# Side-chain substitutions in a minibinder against an Inovirus Gp2 family protein

The target is an Inovirus Gp2 family protein from Porticoccus.

Target sequence: MKRETFADVVELSGVSYGINNGGGKHSCYVEILRAIHDQLEAMLSYHGKVLVLRLDLHLDGFSSDNHELSRFIEKIKRRYQEHYRGKRMGYVWVRELERAKQQHYHLALYLDANKIQHPAKLINWIEQRWQSRGHPKPFTPKSCFSVINRKNDCGKQVVFKRLSYLAKTRGKGYRDENVNDYSSSRIKAKDK

Starting binder sequence: NEKEEDRLVRIRFLRKQIEKQEGYIAAAAAKGDGSPYAQEEKKEDEQYLAFLQDRLDEALAEQ

The predicted pose of the binder on its target:
Amino acid sequence: MKRETFADVVELSGVSYGINNGGGKHSCYVEILRAIHDQLEAMLSYHGKVLVLRLDLHLDGFSSDNHELSRFIEKIKRRYQEHYRGKRMGYVWVRELERAKQQHYHLALYLDANKIQHPAKLINWIEQRWQSRGHPKPFTPKSCFSVINRKNDCGKQVVFKRLSYLAKTRGKGYRDENVNDYSSSRIKAKDK
Amino acid sequence: NEKEEDRLVRIRFLRKQIEKQEGYIAAAAAKGDGSPYAQEEKKEDEQYLAFLQDRLDEALAEQ
């Protein structure tokens, strides 16, 4: 069972971060908060500016595994590399089931903001490709993109708090035992 | 010309995001929830609107 916190603050690598606990209405999985944090820090270790993009991807119905999403993320990475000449792409996704019986993923992408300065064309491409697979149009959630400067600690904390909503415990745990609720890229931070 | 098309796509996207953000702010105001959580969300929403407006101003100023 994943460790939870009901607090509105978490300490990660010696730094305190505010988290979105819904005004006390939900808890967050610490493991997911750490994945969000570690991939953001890893990307900032390589890039002076990081663009964070949030998208919600809905499937038509329920999926027994996460393979389609994993393959789609590889397609996004390939598009990012070929069209924007980016290198590494960070990501975190979480899997949730809503009472409307549609399964959905909350996806966060971390991109080199020196290679992609604005998300609009990438979003259009993602929407067209996801829909062409027979799925509903992706949803751009509130505050769907941000740019973080490595030197701006305040901006980093604002974006982390926004992303921490992905870690909420509600809507998770309705899965087969062999299917992950979340996953992330495995980028390791550049320096010590 | 590719630069100009990219700029127009960006402007269109930003105008749409601004309209959505203004809608979120108006809906929250109509609810009238005065809780500390709702007040913090209002502050964050207004800051993000300003961020979007700055991005639009930048895109409009490009030549």

All structures and outcomes described here are computed predictions, and none has been measured by experiment.

## Asp6→Asn + Tyr37→Gln + Asp45→Ala

This mutant is predicted to bind far more weakly than the starting design, which serves as the template until a mutant improves on it. In the template, binder Asp6 rests against target Lys121, binder Tyr37 hydrogen-bonds to target Asn20 and covers Gly22 and Gly23, and binder Asp45 forms a salt bridge with target Lys142. The mutant cannot be placed reliably on the target. Losing the ring or either charge could be responsible.

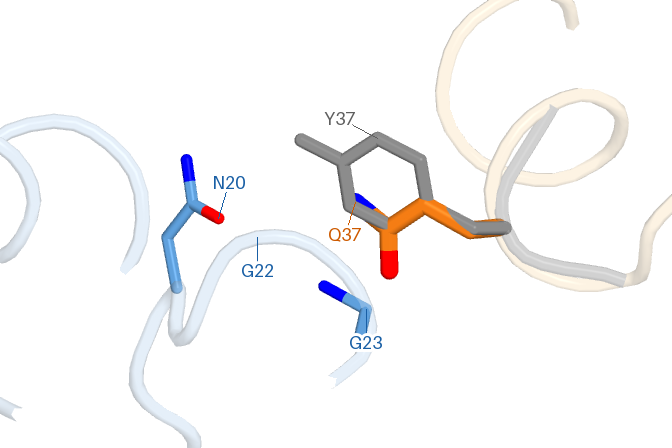
Binder Tyr37→Gln on the template's pose near target Asn20, Gly22 and Gly23, with the old side chain gray, the new one orange and target residues blue. Throughout, dashed lines are the polar contacts of just the one model drawn; the text follows the consensus of the predictions, so the two can differ.

## Tyr24→Phe + Tyr48→Gln + Phe51→Leu

The computed outcome is a large loss of binding. The binder's original rings line one stretch of the target: Tyr24 meets Lys142, Tyr48 lies against Ser143 and hydrogen-bonds to the backbone of Cys144 and Phe145, and Phe51 leans on Phe145. No dependable pose emerges for the mutant. Reduced aromatic surface is a plausible cause, but no single substitution can be blamed.

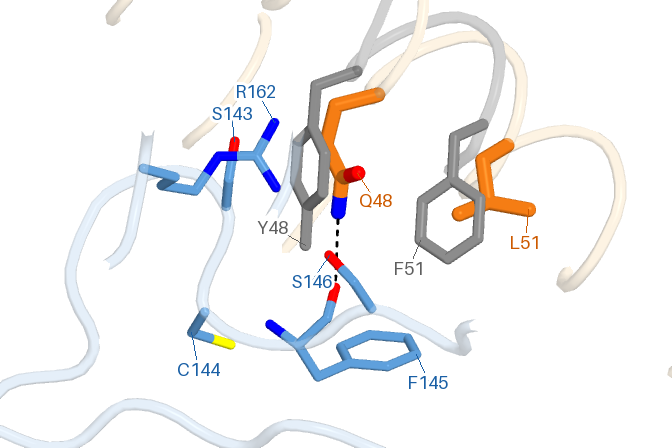
Binder Tyr48→Gln + Phe51→Leu with target Ser143 to Ser146 and Arg162.

## Asp6→Leu + Phe13→Leu + Tyr37→Phe

Against the template, this mutant loses heavily on predicted affinity, and its placement is uncertain. Binder Phe13 normally sits in a hydrophobic patch formed by target Pro119, Ala120, Ile123 and Phe145, which leucine may fill less well. The binder also gives up the acid beside target Lys121 and the hydroxyl that bonds to target Asn20.

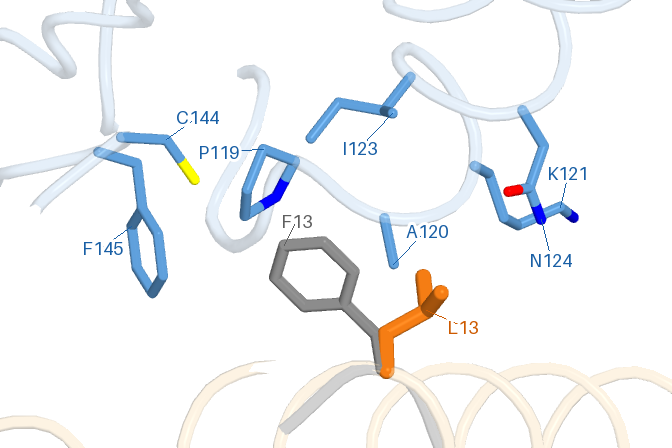
Binder Phe13→Leu on the template's pose, among target Pro119, Ala120, Ile123 and Phe145.

## Gln21→Ile + Asp57→Ala

Predicted affinity is sharply down for this pair, with no well-defined complex. In the template, binder Gln21 only grazes target Lys142, and binder Asp57 has no lasting partner on the target. The contacts do not explain the loss.

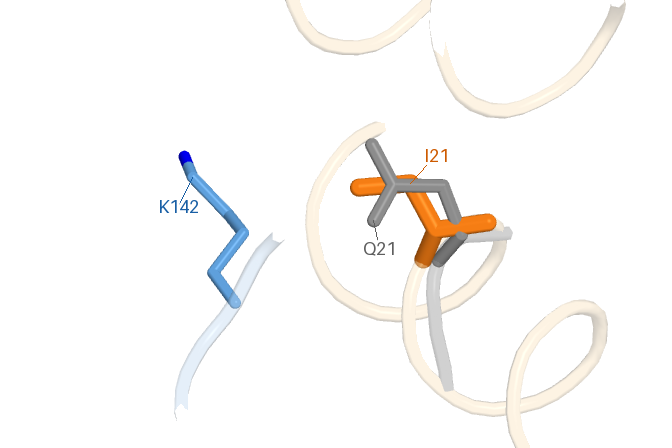
Binder Gln21→Ile on the template's pose, beside target Lys142.

## Gln21→His + Glu22→Lys + Phe51→Met

In the model, these substitutions appear to compromise binding severely. Binder His21 remains peripheral, and position 22 makes no consistent contact in either form. Binder Met51 lies against target Ser146, whereas the original ring met Phe145.

Binder Arg10 gains contact with target Gln117, and binder Tyr48 packs against Phe145. However, the binder's first helix loses the packing of Phe13 on target Ile123, that of Leu14 on Phe145, and the bond from Lys20 to the Thr140 backbone. Looser coverage of the hydrophobic patch may outweigh the gains.

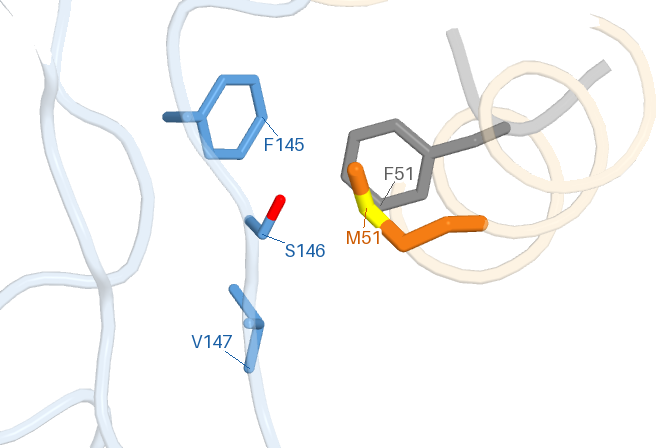
Binder Phe51→Met with target Phe145, Ser146 and Val147.

## Gln21→Asp + Glu40→Ala + Phe51→Trp

The predicted result is a large loss of binding, without a trustworthy pose. Alanine removes the salt bridge from binder Glu40 to target Lys161, and tryptophan may be too bulky beside target Phe145. Aspartate, a poor helix former, could also unsettle the binder's first helix.

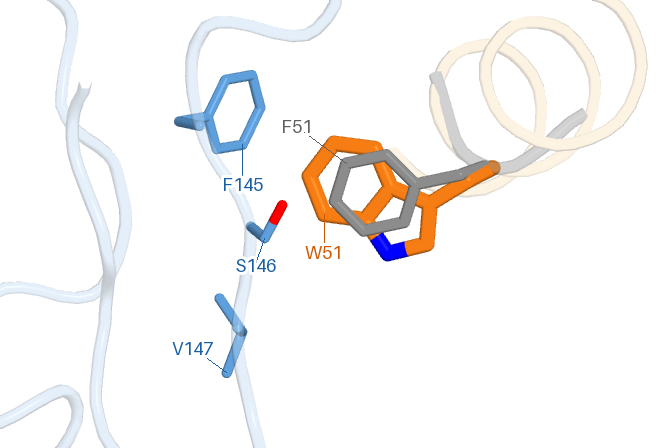
Binder Phe51→Trp on the template's pose, facing target Phe145, Ser146 and Val147.

## Asp45→His + Tyr48→Asn

This mutant falls far behind the template in computed affinity and finds no convincing position. Histidine cannot replace the negative charge that binder Asp45 offers target Lys142. Asparagine may be too short to reach the target backbone at Cys144 and Phe145, as binder Tyr48 does.

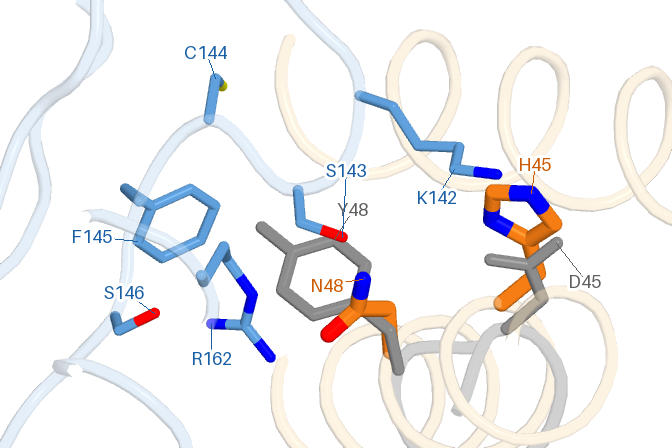
Binder Asp45→His + Tyr48→Asn on the template's pose, along target Lys142 to Ser146.

## Phe13→Arg + Phe51→Tyr

Expected affinity drops steeply, and the bound arrangement is unresolved. Both original binder rings touch target Phe145. Arginine would bring a charge into the hydrophobic patch, probably at a high cost in desolvation, although the new hydroxyl at binder position 51 may also contribute.

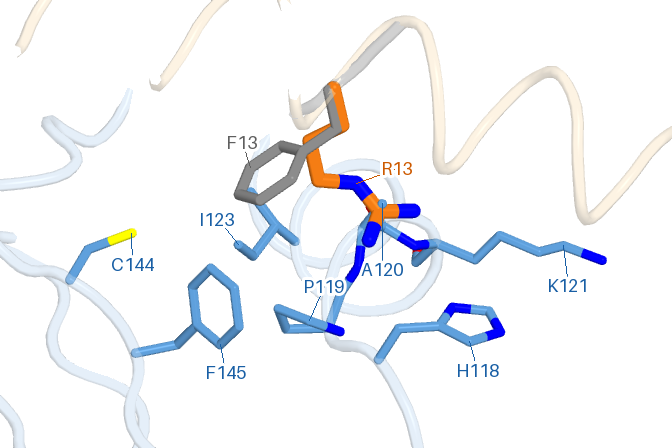
Binder Phe13→Arg on the template's pose, among target Pro119, Ala120, Ile123 and Phe145.

## Gln21→Thr + Tyr24→Trp

As modelled, this pair appears to weaken binding greatly, leaving no reliable pose. In the template, target Lys142 lies against binder Tyr24 and brushes binder Gln21. The larger indole may fit poorly there, or the β-branched threonine may destabilize the helix.

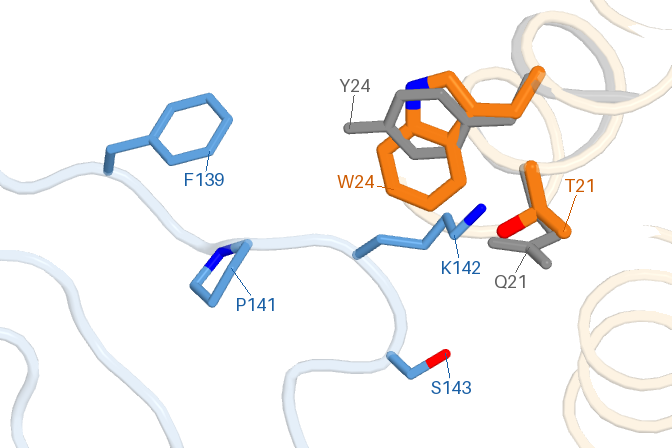
Binder Gln21→Thr + Tyr24→Trp on the template's pose, near target Phe139, Pro141, Lys142 and Ser143.

## Gln47→Arg + Tyr48→Gln

The predicted outcome is a gain in binding. Binder Gln47 has no stable target contact, but Arg47 reaches target Val158, presumably using the hydrocarbon part of its side chain. Binder Gln48 keeps the contact with target Ser143 and the bond to the Phe145 backbone, while exchanging the Cys144 bond for one to Arg162.

Elsewhere, binder Asp6, Arg10 and Phe51 gain contacts with target His118, Gln117 and Ser146, respectively, and binder Lys20 loses its bond to the Thr140 backbone. Tyr48→Gln also appeared in an earlier, much poorer mutant, so the accompanying substitutions evidently matter. Both changes are carried forward in the new template.

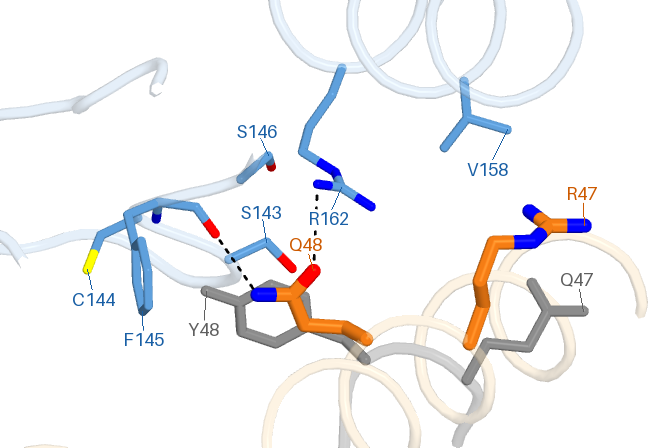
Binder Gln47→Arg + Tyr48→Gln with target Ser143 to Ser146, Val158 and Arg162.

## Lys20→Tyr + Tyr37→Phe

Against the new template, this mutant loses by a wide margin on predicted affinity. The binder shifts: position 20 moves from the edge of target Thr140 onto Lys142, and ring 37 leaves target Gly22 and Gly23 for Val158 and Lys161. New hydrogen bonds form to target Ser143 and Arg162, but binder Asp6 releases target His118 and binder Val9 leaves target Lys121. The new contacts seem not to repay those losses.

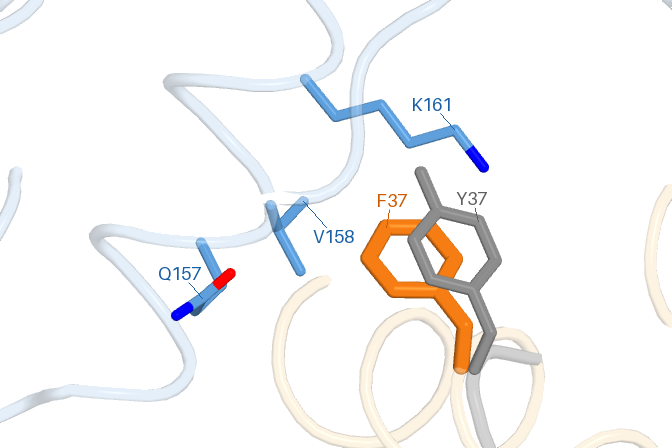
Binder Tyr37→Phe near target Gln157, Val158 and Lys161, with the template laid onto the mutant's pose.

## Asp6→Gln + Glu44→Trp + Gln48→Thr

Computed affinity is far lower, and no clear pose is found. The substitutions remove the salt bridges from binder Asp6 to target Lys121 and from binder Glu44 to target Arg162. Threonine is also probably too short to link the target's Phe145 backbone and Arg162 as binder Gln48 does.

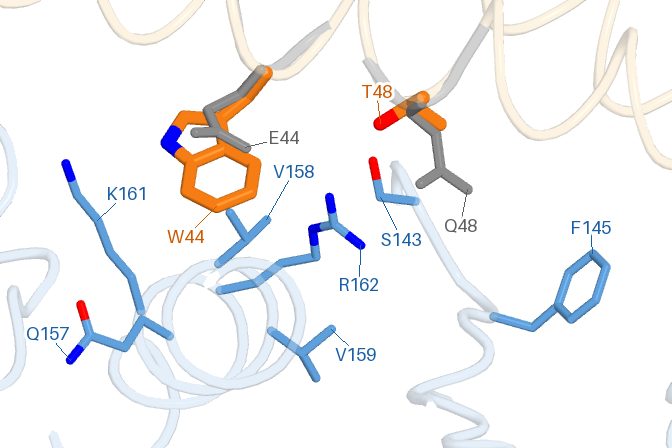
Binder Glu44→Trp + Gln48→Thr on the template's pose, near target Ser143, Phe145, Val158, Lys161 and Arg162.

## Lys20→Tyr + Arg55→Phe

According to the prediction, this pair badly compromises binding and leaves the binder's position uncertain. Binder Lys20 only skims target Thr140 in the template, and binder Arg55 has no persistent contact, so lost contacts explain little. Both mutants carrying Tyr20 fare poorly, though neither isolates it.

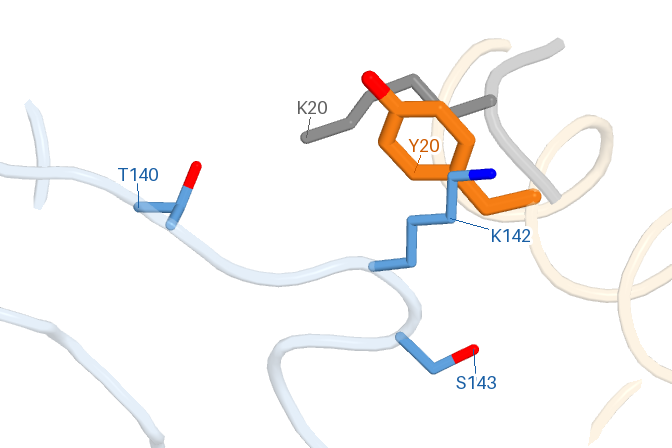
Binder Lys20→Tyr with target Thr140, Lys142 and Ser143.

## Gln48→His + Glu62→Gln

The modelled outcome is a large loss of binding. Binder His48 still touches target Ser143 but bonds to neither the Phe145 backbone nor Arg162, while binder position 62 loses a marginal contact with target Gln117. The pose shifts, again separating binder Asp6 from target His118 and binder Val9 from target Lys121. The result suggests that position 48 needs hydrogen bonding as well as packing.

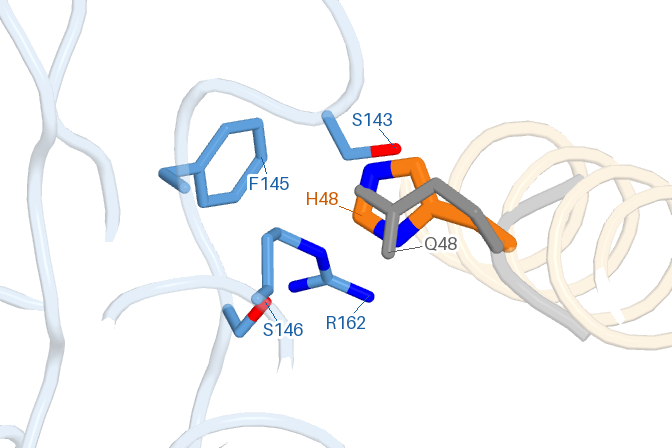
Binder Gln48→His with target Ser143, Phe145, Ser146 and Arg162.

## Glu40→Asp + Glu44→Asp + Phe51→Met

This mutant trails the template on predicted affinity. The shorter binder acids both form salt bridges, Asp40 with target Lys161 and Asp44 with target Arg162, and binder Arg55 gains a bond to the target's Gln117 backbone. Binder Met51 touches target Phe145 but gives up Ser146 and Val147. As in the earlier Met51 mutant, binder Leu14 also loses Phe145, which points to thinner hydrophobic packing as a likely cause.

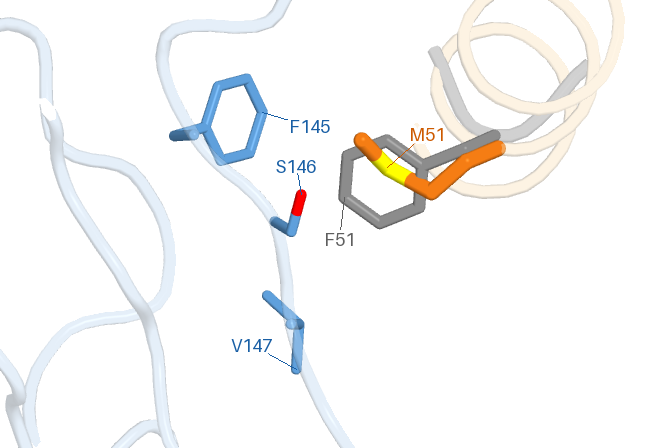
Binder Phe51→Met beside target Phe145, Ser146 and Val147.

## Gln17→His + Glu40→Leu

Predicted affinity falls sharply. Binder His17 makes only glancing contact, like the glutamine it replaces, while position 40 moves from the fringe of target Lys161 onto Cys154. In the shifted pose, binder Tyr37 meets target Val158 and Lys161, and binder Glu41 pairs with target Arg162. Once more, binder Asp6 and Val9 lose their hold on target His118 and Lys121, respectively, apparently a poor exchange.

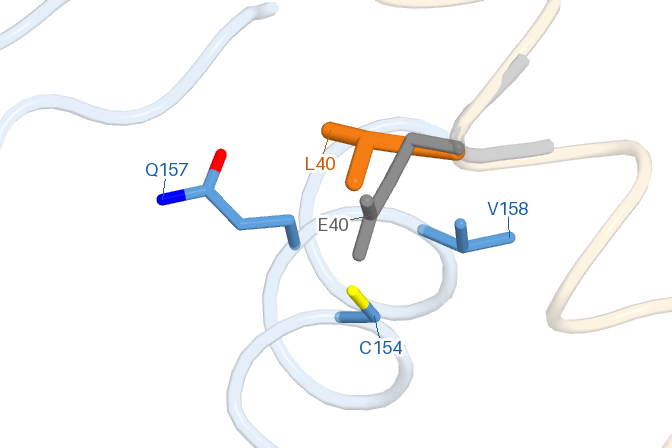
Binder Glu40→Leu near target Cys154, Gln157 and Val158, with the template laid onto the mutant's pose.

## Arg10→Tyr + Glu44→Asp + Gln48→Tyr

In the model, these substitutions appear to boost binding. Binder Tyr10 gives up arginine's bond to target Gln117 but stays against His118, where a neutral ring may suit the imidazole better than a positive charge. Binder Asp44 preserves the salt bridge to target Arg162. The restored Tyr48 drops the Arg162 bond and again engages the target backbone at both Cys144 and Phe145.

Binder Lys20 recovers its bond to the target's Thr140 backbone, Asp6 trades its salt bridge with target Lys121 for packing, and Phe51 loses target Ser146 and Val147. The gain cannot be assigned to one substitution, and all three are carried forward.

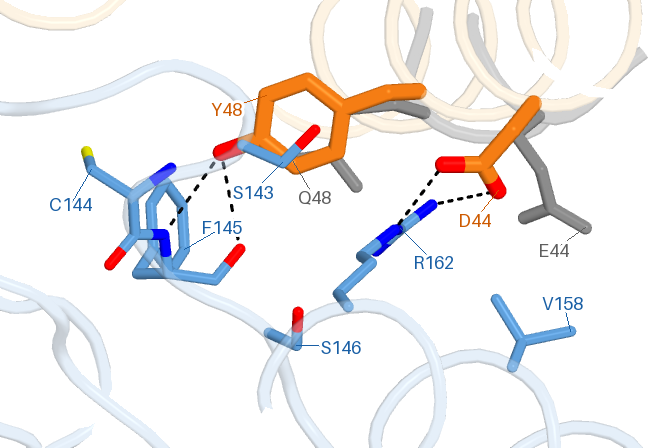
Binder Glu44→Asp + Gln48→Tyr with target Ser143 to Ser146, Val158 and Arg162.

## What the target wants from a binder

The best design overall differs from the start by Arg10→Tyr + Glu44→Asp + Gln47→Arg. It is predicted to bind far better, with a confidently modelled interface.

Final binder sequence: NEKEEDRLVYIRFLRKQIEKQEGYIAAAAAKGDGSPYAQEEKKDDERYLAFLQDRLDEALAEQ

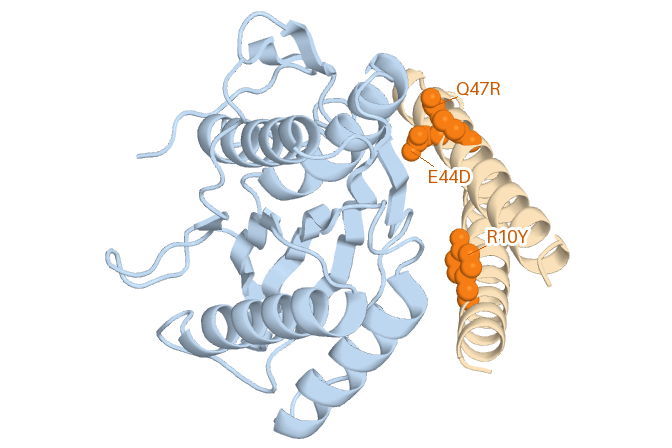
The final complex, with the target pale blue, the binder pale orange and the side chains that differ from the start as orange spheres.

The predictions favor a hydrophobic center in which binder Phe13, Leu14 and Phe51 surround target Phe145, with Phe13 also covering Pro119, Ala120 and Ile123. Beside it, binder position 48 is best served by a side chain that can hydrogen-bond to the target's Phe145 backbone, as tyrosine and glutamine do.

Around this center, the predictions favor acids facing the target's basic residues: binder Glu5 at Lys121, Asp44 at Arg162 and Asp45 at Lys142. The long side chain of binder Arg47 reaches target Val158 and is tolerated despite the like charge of Arg162 nearby. On the binder's first helix, Asp6, Val9 and Tyr10 hold the target's His118 and Lys121 region, while polar Gln17 and Lys20 bond to Thr140. Binder Tyr24 lays a ring against target Lys142, and binder Tyr37 covers the glycine-rich loop and bonds to Asn20.

Because every mutant combines substitutions, the preferences of individual positions remain inferences. With that limit, the predictions argue against replacing the binder's phenylalanines at 13 and 51, removing the acids at 6, 44 and 45, or placing asparagine, threonine or histidine at 48. They also disfavor new peripheral contacts that come at the cost of the first helix's hold on target His118 and Lys121.